Designing a nanobody against a bacterial ferredoxin

Target, bacterial ferredoxin: MTYVILGSCVLDTACLDACPVDCIRPRPGDPDFQVAEMLYIDPASCVNCNACREACPIDAIQSERSLPGDMHAYPAINAGYFDHVHE

Starting nanobody (both chains are numbered sequentially): QVKLEESGGGSVQAGGSLRLSCAASGHTYDIAMMGWFRQVPGKEREGVARINSIRGTTWYADSVRDRFTISQDNAKNTVYLQMNSLKLEDTAIYYCTLKGIDRSRPYGFLTVWGQGTQVTVSS

Co-folded model of the target and the binder:
């Protein structure tokens, strides 16, 4: 079980500053930030501390366990962003 | 039901200015973000500027920083893009976008895109 970012994310970036293990991408300086429509949590690194959820001003970050059925794709969407990192 | 009405596009000589407008109507959601992307045919659509309506903060792509200014009306239903010191590479279709919070569903949201407005910069 990890935390996931939903499509409601507005690229506020408070969660980037809050994450103690720096597992959220892209960062404003990354090339991908220019084309990104949301941020993503790396489930391989997430330590389930809830800091990112508390920092998000619009509740765009939730525990995977708390997601309703129509949001069930978002764990895979977050994980998939990092596929090249973990290959 | 939610509509974005874009206006203000057109042709201008390099070094000139244009102001784009985008008005949201028909929505019952809290607007969380309004902004602009642009696309040159055959290329990936890229972000230009956005306003986080919750914090009132702005973001700009590096290529437009200091030349473009995004602003929002008092009702937060309309966003503007003031485009100064225009360059040939700013030629693109500019799309307004909106993210809203849908209170009718847990964690509900929507994303809306405009139809696009052409900006052409000539020498």
């Amino acid at each position: 079980m990890t935390y996931v970012i939903l499509g409601s994310c507005v690229l506020d970036t408070a969660c980037l500053d809050a994450c103690p293990v720096d597992c959220i991408r892209p960062r404003p300086g990354d090339p991908d930030f220019q084309v990104a429509e949301m941020l993503y949590i790396d489930p391989a690194s997430c330590v389930n501390c809830n800091a990112c959820r508390e920092a998000c001003p619009i509740d765009a970050i939730q525990s995977e366990r708390s997601l309703p059925g129509d949001m069930h794709a978002y764990p895979a969407i977050n994980a998939g962003y990092f596929d090249h990192v973990h290959e | 039901q939610v509509k974005l009405e874009e206006s203000g596009g057109g042709s201008v000589q390099a070094g000139g200015s244009l102001r784009l407008s985008c008005a949201a109507s028909g929505h019952t959601y809290d607007i969380a973000m309004m902004g602009w992307f642009r696309q040159v045919p055959g290329k990936e659509r890229e972000g230009v500027a956005r306003i986080n309506s919750i914090r009132g903060t702005t973001w700009y792509a590096d290529s437009v920083r200091d030349r473009f200014t995004i602003s929002q009306d008092n009702a937060k239903n309309t966003v503007y893009l003031q485009m100064n010191s225009l360059k040939l590479e700013d030629t693109a279709i500019y799309y307004c976008t909106l993210k809203g919070i849908d209170r009718s569903r847990p964690y509900g949201f929507l994303t809306v895109w405009g139809q696009g407005t052409q900006v052409t910069v000539s020498s």

All structures and binding effects here are computational predictions, with no experimental measurement behind them.

1. The first parent, the design to beat, is the starting nanobody. Its Arg50, in CDR2, rests against target Leu11. Is Arg50→Phe predicted to give a better binder, a worse one or an equivalent? Result: Much worse, so the parent stays. The variant has no reliable docking position. A rigid ring may fit poorly where a long, flexible side chain lay, and the lost positive charge may matter on this acidic target.

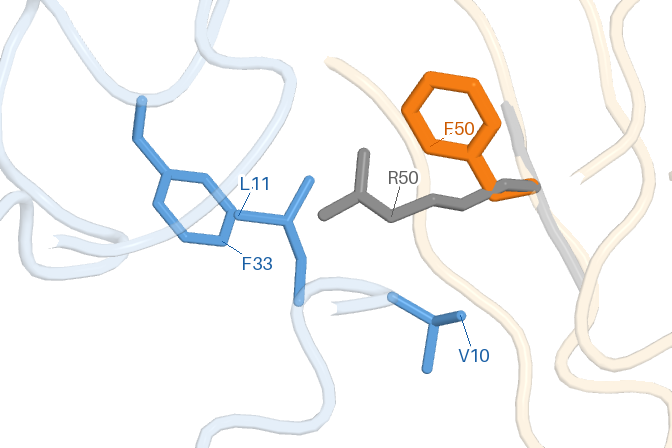
Arg50→Phe overlaid on the parent's pose near target Val10, Leu11 and Phe33, with the old side chain gray, the new one orange and target residues blue. The close-ups each come from a single predicted structure, whose polar contacts are dashed; a bond that most other predictions lack is treated as absent in the text.

2. Binder Phe109, in CDR3, lies against target Gly7, Ser8, Met71 and Tyr74. Is the Phe109→Met variant's predicted binding stronger or weaker? Result: Weaker. Methionine reaches all the same residues and target Leu6 too, yet the parent keeps its place. A flat ring probably fills this site more snugly than a flexible chain.

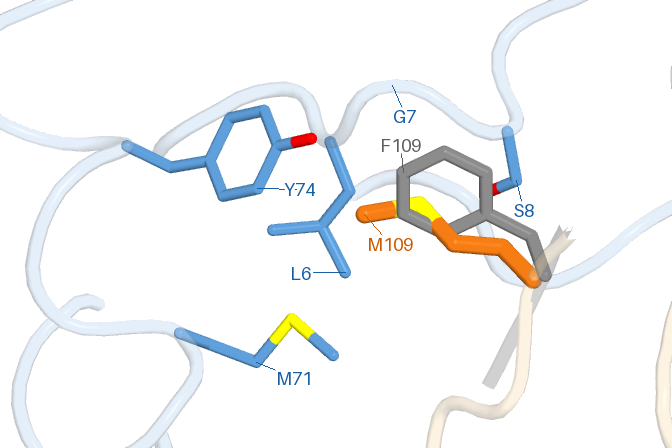
Phe109→Met beside target Leu6, Gly7, Ser8, Met71 and Tyr74.

3. Arg50→Trp puts a double ring in place of the binder's arginine next to target Leu11. In which direction, if any, does predicted binding move? Result: Downward, and the variant is set aside. As with phenylalanine, no dependable pose emerges, which suggests that aromatic bulk cannot stand in for arginine here.

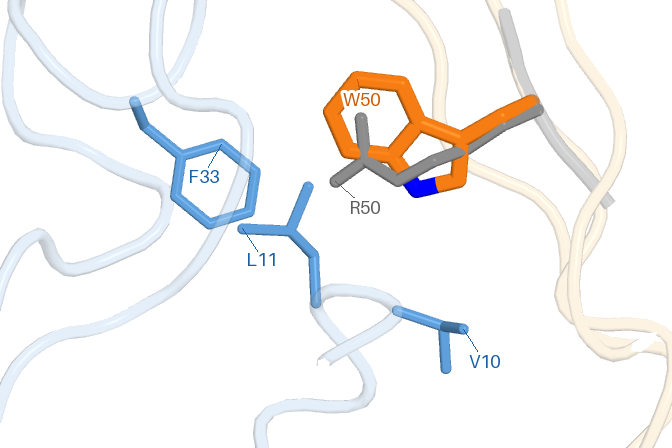
Arg50→Trp near target Val10, Leu11 and Phe33.

4. Binder Trp59, in CDR2, covers target Phe33 and Gln34. Does Trp59→Val make the predicted binder better, worse or equivalent? Result: Worse, so tryptophan stays. Valine reaches only Phe33. Binder Arg50 gains a hydrogen bond to that residue's backbone, but the backbone bond from binder Gly47 to target Gln34 disappears, as do contacts from binder Glu44 to target Val35 and binder Arg55 to target Pro57. The broad ring seems to help seat the surrounding interface.

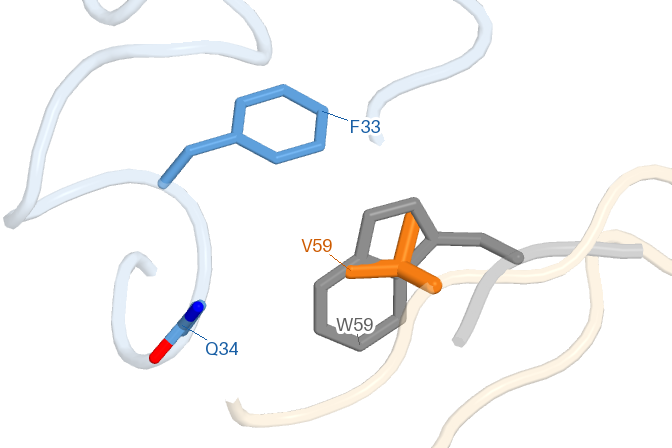
Trp59→Val with target Phe33 and Gln34.

5. Binder Tyr107, in CDR3, touches target Leu6, Gln62 and Pro68 and hydrogen-bonds to Gln62. Which word fits the expected binding of Tyr107→Thr, stronger or weaker? Result: Weaker, and the parent is retained. Threonine touches only target Met71. It still has a hydroxyl, but apparently lacks the reach and surface to do the tyrosine's work.

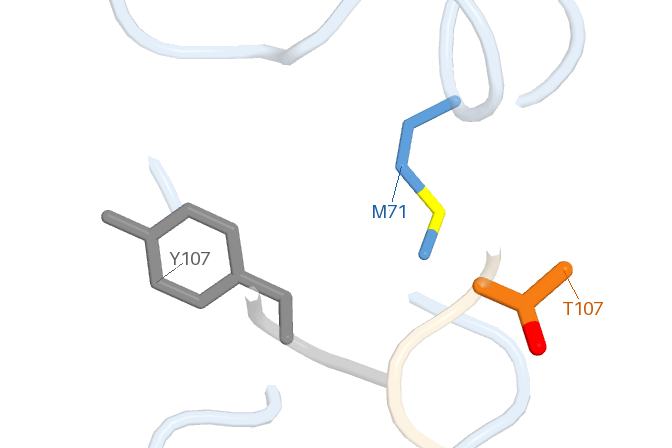
Tyr107→Thr near target Met71, with the parent overlaid on the variant's pose.

6. Binder Arg55, in CDR2, lies against target Asp12 and Pro57, forming a salt bridge with Asp12 and a hydrogen bond to the backbone of target Ala55. Which way does Arg55→Glu shift predicted binding? Result: Downward, so arginine stays. Glutamate brings a negative charge close to Asp12, probably turning attraction into repulsion. Binder Asn52 also loses its hydrogen bond to Asp12, and binder Lys99 its contact with target Val10.

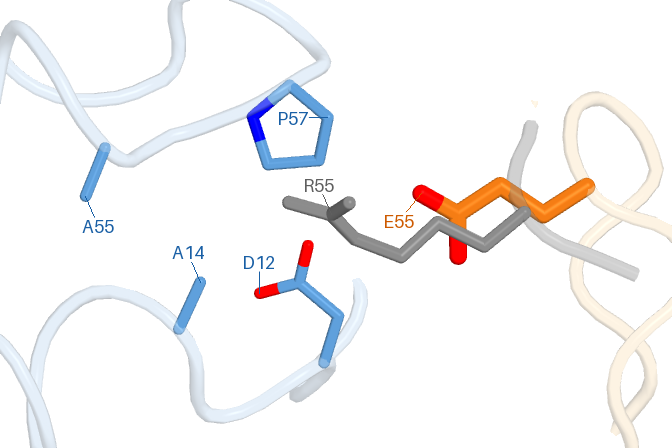
Arg55→Glu among target Asp12, Ala14, Ala55 and Pro57.

7. Binder Lys99, in CDR3, hydrogen-bonds to the backbones of target Gly7, Cys9 and Glu37 and leans on target Val10. How does Lys99→Tyr rate in prediction: better, worse or equivalent? Result: Far worse, and it is dropped. No trustworthy pose is found. Lysine's compact ammonium tip can donate to several backbone carbonyls at once, an arrangement that tyrosine is unlikely to reproduce.

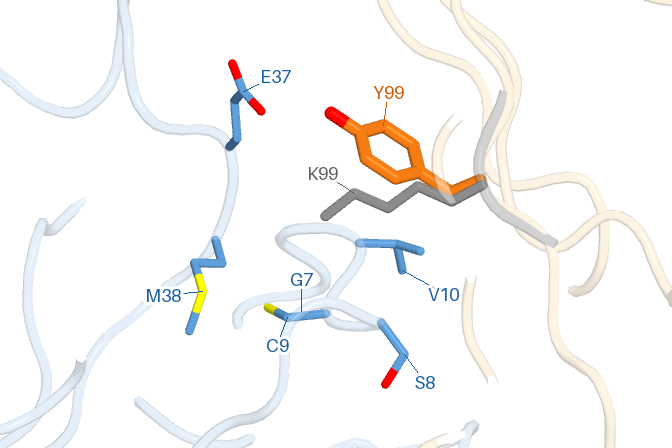
Lys99→Tyr overlaid on the parent's pose near target Gly7, Ser8, Cys9, Val10, Glu37 and Met38.

8. Binder Gly108, in CDR3, only grazes target Met71. Should Gly108→Ala bind more strongly or more weakly in the model? Result: More strongly, and this variant becomes the parent. Alanine makes no lasting target contact itself, but binder Ile101 now meets target Ile58, binder Pro106 meets target Gln62, and binder Tyr107 hydrogen-bonds to the backbone of target Ser66. Alanine allows fewer backbone conformations than glycine, so it may hold the loop in a shape that presents its neighbors well.

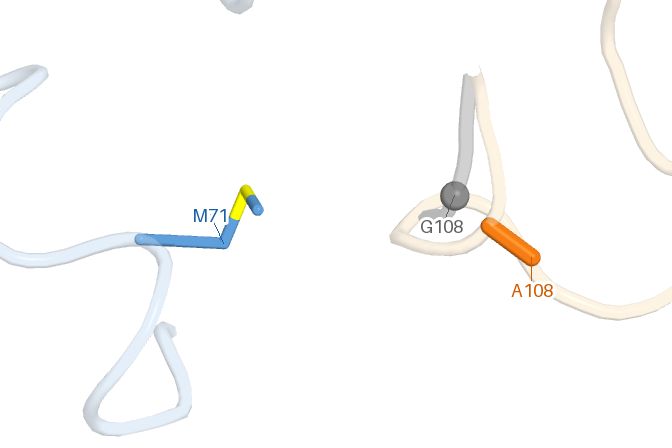
Gly108→Ala near target Met71.

9. In the new parent, binder Pro106 in CDR3 sits against target Gln62. What is the direction of any predicted change in binding with Pro106→Glu? Result: Sharply downward, so proline stays. Glutamate finds no stable contact, and other pairings vanish: binder Tyr107 with target Leu67, binder Phe109 with target Leu6, and binder Trp113 with target Glu37. Repulsion from nearby target Asp59 may push the loop out of place.

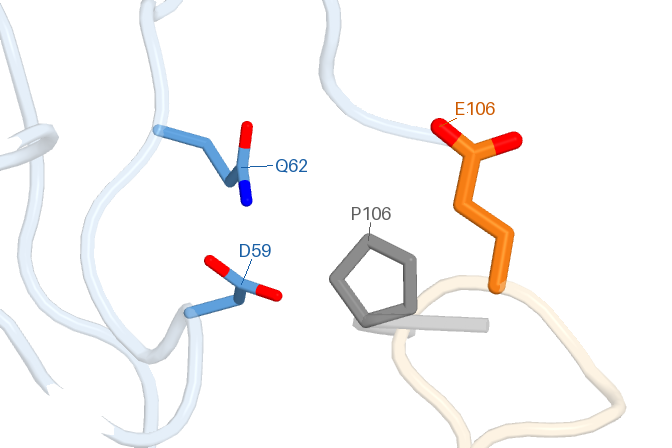
Pro106→Glu near target Asp59 and Gln62.

10. Arg50→His puts a small polar ring where the binder's arginine meets target Leu11. Is the predicted binder better, worse or equivalent? Result: Worse, and the parent stands. Histidine preserves the Leu11 contact, though binder Pro106 loses touch with target Gln62. Touching Leu11 is evidently not enough. The rings tried here all lack arginine's flexibility and dependable positive charge, and either could be what matters.

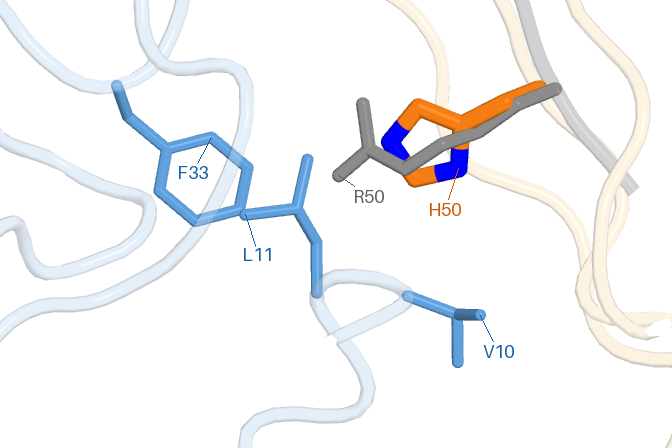
Arg50→His near target Val10, Leu11 and Phe33.

11. Binder Phe109 now touches target Leu6 as well as Gly7, Ser8, Met71 and Tyr74. Is predicted binding stronger or weaker with Phe109→Arg? Result: Much weaker, so the ring stays. The variant cannot be placed on the target with confidence. Although the target is acidic overall, this patch is uncharged and largely nonpolar, and burying a charge there is probably costly.

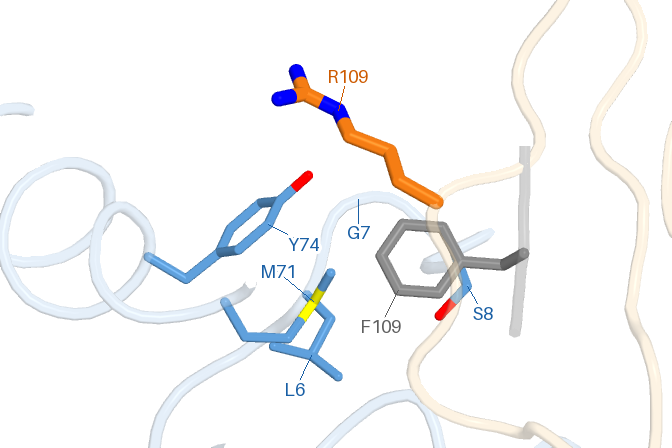
Phe109→Arg overlaid on the parent's pose near target Leu6, Gly7, Ser8, Met71 and Tyr74.

12. Phe109→Pro replaces the same binder ring, which spans the target from Leu6 to Tyr74 across the fold. Does predicted binding rise, fall or hold? Result: It falls steeply, and the variant is discarded. Its pose is uncertain. Proline offers much less surface, and its constrained backbone may also distort CDR3.

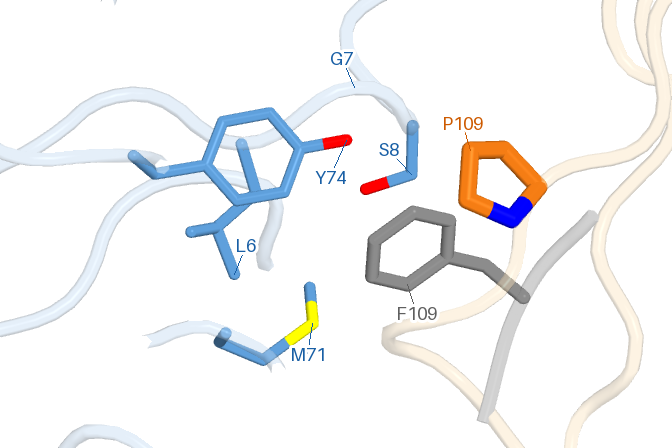
Phe109→Pro with target Leu6, Gly7, Ser8, Met71 and Tyr74.

13. In this parent, binder Arg55 still touches target Asp12 and Pro57 and forms the salt bridge to Asp12. Is Arg55→Ile expected to be a better, worse or equivalent binder? Result: Worse, leaving the parent in place. Isoleucine merely brushes both residues, and binder Asn52 again loses its hydrogen bond to Asp12. Since a neutral replacement also falls short, arginine's reach and positive charge appear valuable in themselves.

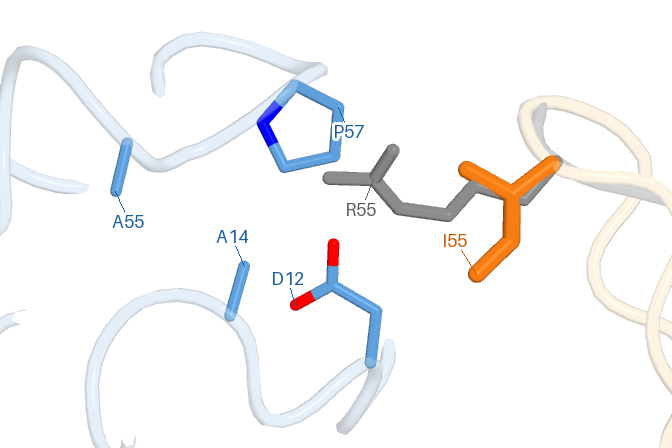
Arg55→Ile among target Asp12, Ala14, Ala55 and Pro57.

14. Phe109→Asn offers a small amide where the binder's ring meets target Leu6, Gly7, Ser8, Met71 and Tyr74. Stronger or weaker predicted binding? Result: Far weaker, so phenylalanine remains. No convincing binding arrangement appears. Asparagine is probably too short to cover the patch and too polar for its hydrophobic side chains.

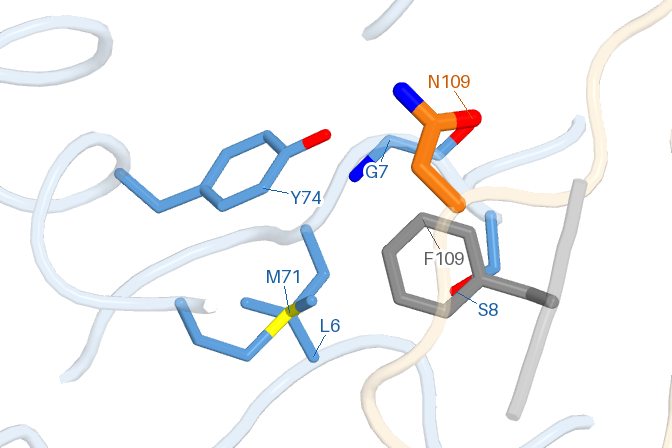
Phe109→Asn overlaid on the parent's pose near target Leu6, Gly7, Ser8, Met71 and Tyr74.

15. Binder Arg103, in CDR3, makes only glancing contact with target Pro57 and Ile58. Which way, if at all, does Arg103→Asn move predicted binding? Result: Downward, so arginine is kept. Asparagine has no persistent contact. Binder Pro106 parts from target Gln62, and binder Tyr107 from target Leu67 and Met71. Arginine may support the loop's shape or supply general attraction to the acidic target despite touching so little.

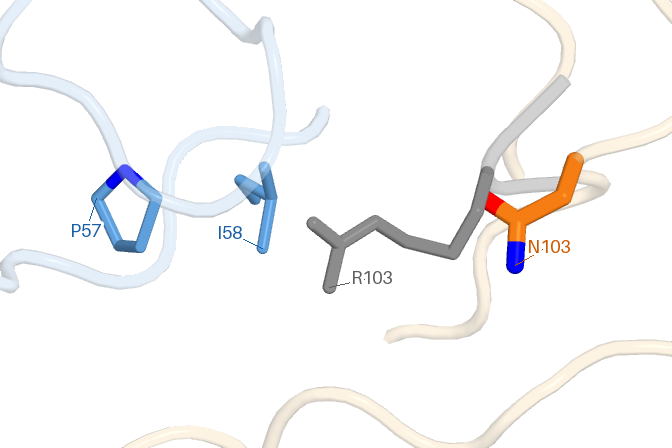
Arg103→Asn near target Pro57 and Ile58.

16. Pro106→Ile places a branched hydrophobic side chain where the binder's proline meets target Gln62. Does the prediction make it a better, worse or equivalent binder? Result: Better, and it becomes the parent, carrying Ala108 with it. Isoleucine keeps the Gln62 contact and also lies against target Asp59. It plausibly adds packing surface without the charge repulsion that glutamate would bring.

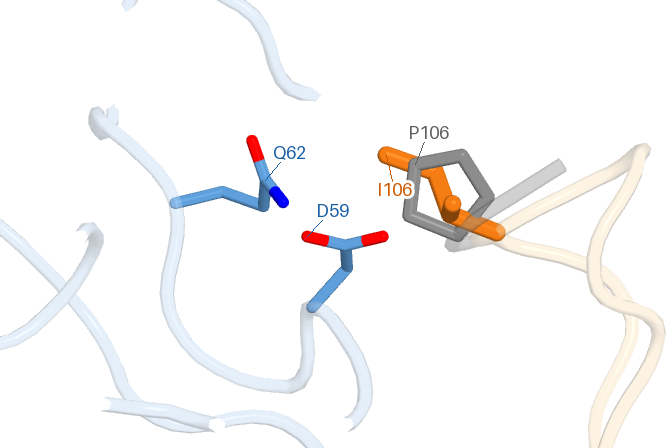
Pro106→Ile with target Asp59 and Gln62.

17. Binder Lys99 still bonds to the backbones of target Gly7, Cys9 and Glu37 and touches target Val10. With Lys99→Arg, is modelled binding stronger or weaker? Result: Weaker, so lysine stays. Arginine keeps all these interactions and adds contact with target Ser8, so the contacts do not explain the decline. Its broader tip may suit the site's geometry less well.

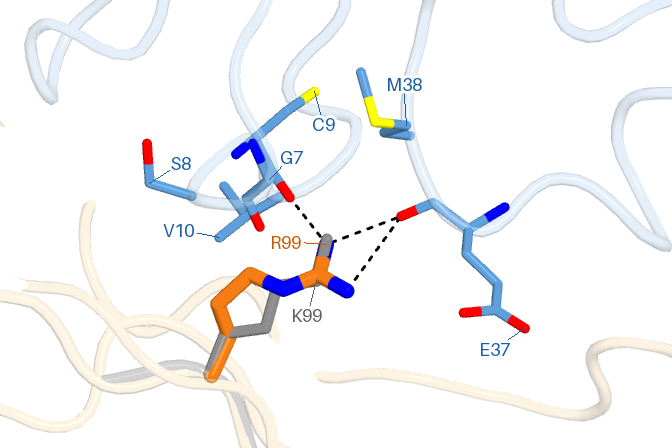
Lys99→Arg among target Gly7, Ser8, Cys9, Val10, Glu37 and Met38.

18. Binder Asn52, in CDR2, hydrogen-bonds to target Asp12. In what direction does Asn52→Lys take predicted binding? Result: Downward, and the parent is unchanged. Lysine lies against target Val10 instead of pairing with Asp12, and binder Arg55 loses its packing against Asp12. The longer chain probably overshoots a partner that the short amide reaches neatly.

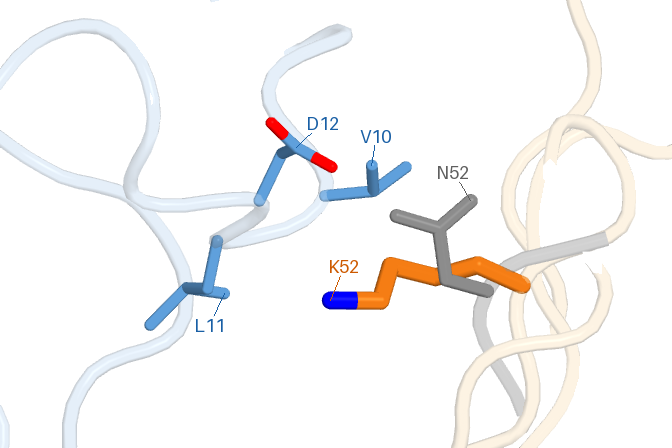
Asn52→Lys near target Val10, Leu11 and Asp12.

19. Phe109→Leu keeps a hydrophobic binder residue at the site formed by target Leu6, Gly7, Ser8, Met71 and Tyr74. Is the predicted binder better, worse or equivalent? Result: Much worse, and it is not carried forward. The variant has no well-defined pose. Hydrophobicity alone seems insufficient: branched leucine may lack the reach of methionine, and neither has phenylalanine's flat face.

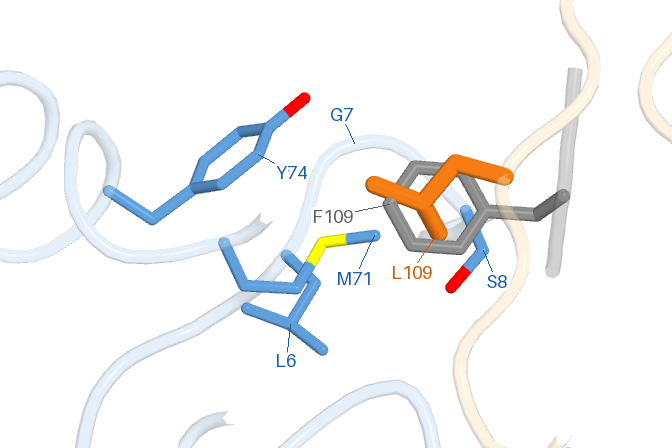
Phe109→Leu with target Leu6, Gly7, Ser8, Met71 and Tyr74.

The best design overall is variant 16, which carries Gly108→Ala and Pro106→Ile. It is predicted to bind far better than the starting nanobody, although its modelled interface is only moderately certain.

Final sequence: QVKLEESGGGSVQAGGSLRLSCAASGHTYDIAMMGWFRQVPGKEREGVARINSIRGTTWYADSVRDRFTISQDNAKNTVYLQMNSLKLEDTAIYYCTLKGIDRSRIYAFLTVWGQGTQVTVSS

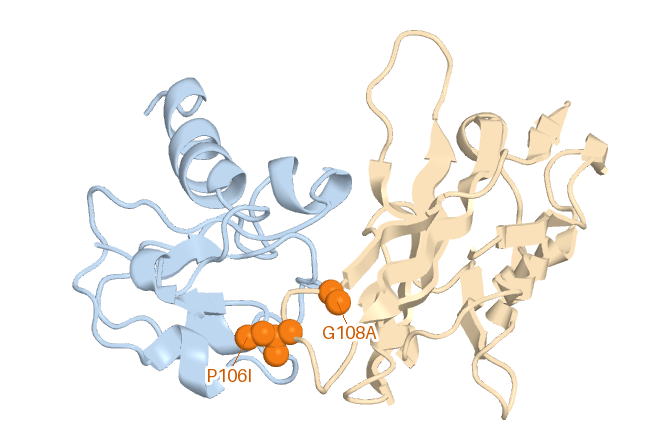
The whole final complex, with the target pale blue, the binder pale orange and the side chains that differ from the start shown as orange spheres.

On this ferredoxin, the predictions favor a binder anchored by well-placed positive and aromatic side chains. They prefer lysine at binder position 99 for the backbones of target Gly7, Cys9 and Glu37, arginine at 55 and a short amide at 52 for target Asp12, and arginine at 50 beside target Leu11. Among the aromatics, binder Phe109 fills the patch around target Leu6, Met71 and Tyr74, binder Trp59 covers target Phe33 and Gln34, and binder Tyr107 spreads over target Leu6, Gln62, Leu67, Pro68 and Met71 while hydrogen-bonding to target Ser66.

Around these anchors, the predictions favor hydrophobic isoleucine at binder position 106, against target Asp59 and Gln62, with alanine at 108 and arginine at 103, both of which may act indirectly. They argue against acidic side chains near target Asp12 or Asp59, rings at binder positions 50 and 99, and giving up any of the aromatic anchors. Even conservative replacements at binder positions 99 and 109 lower predicted binding, so shape appears to count as much as chemical class.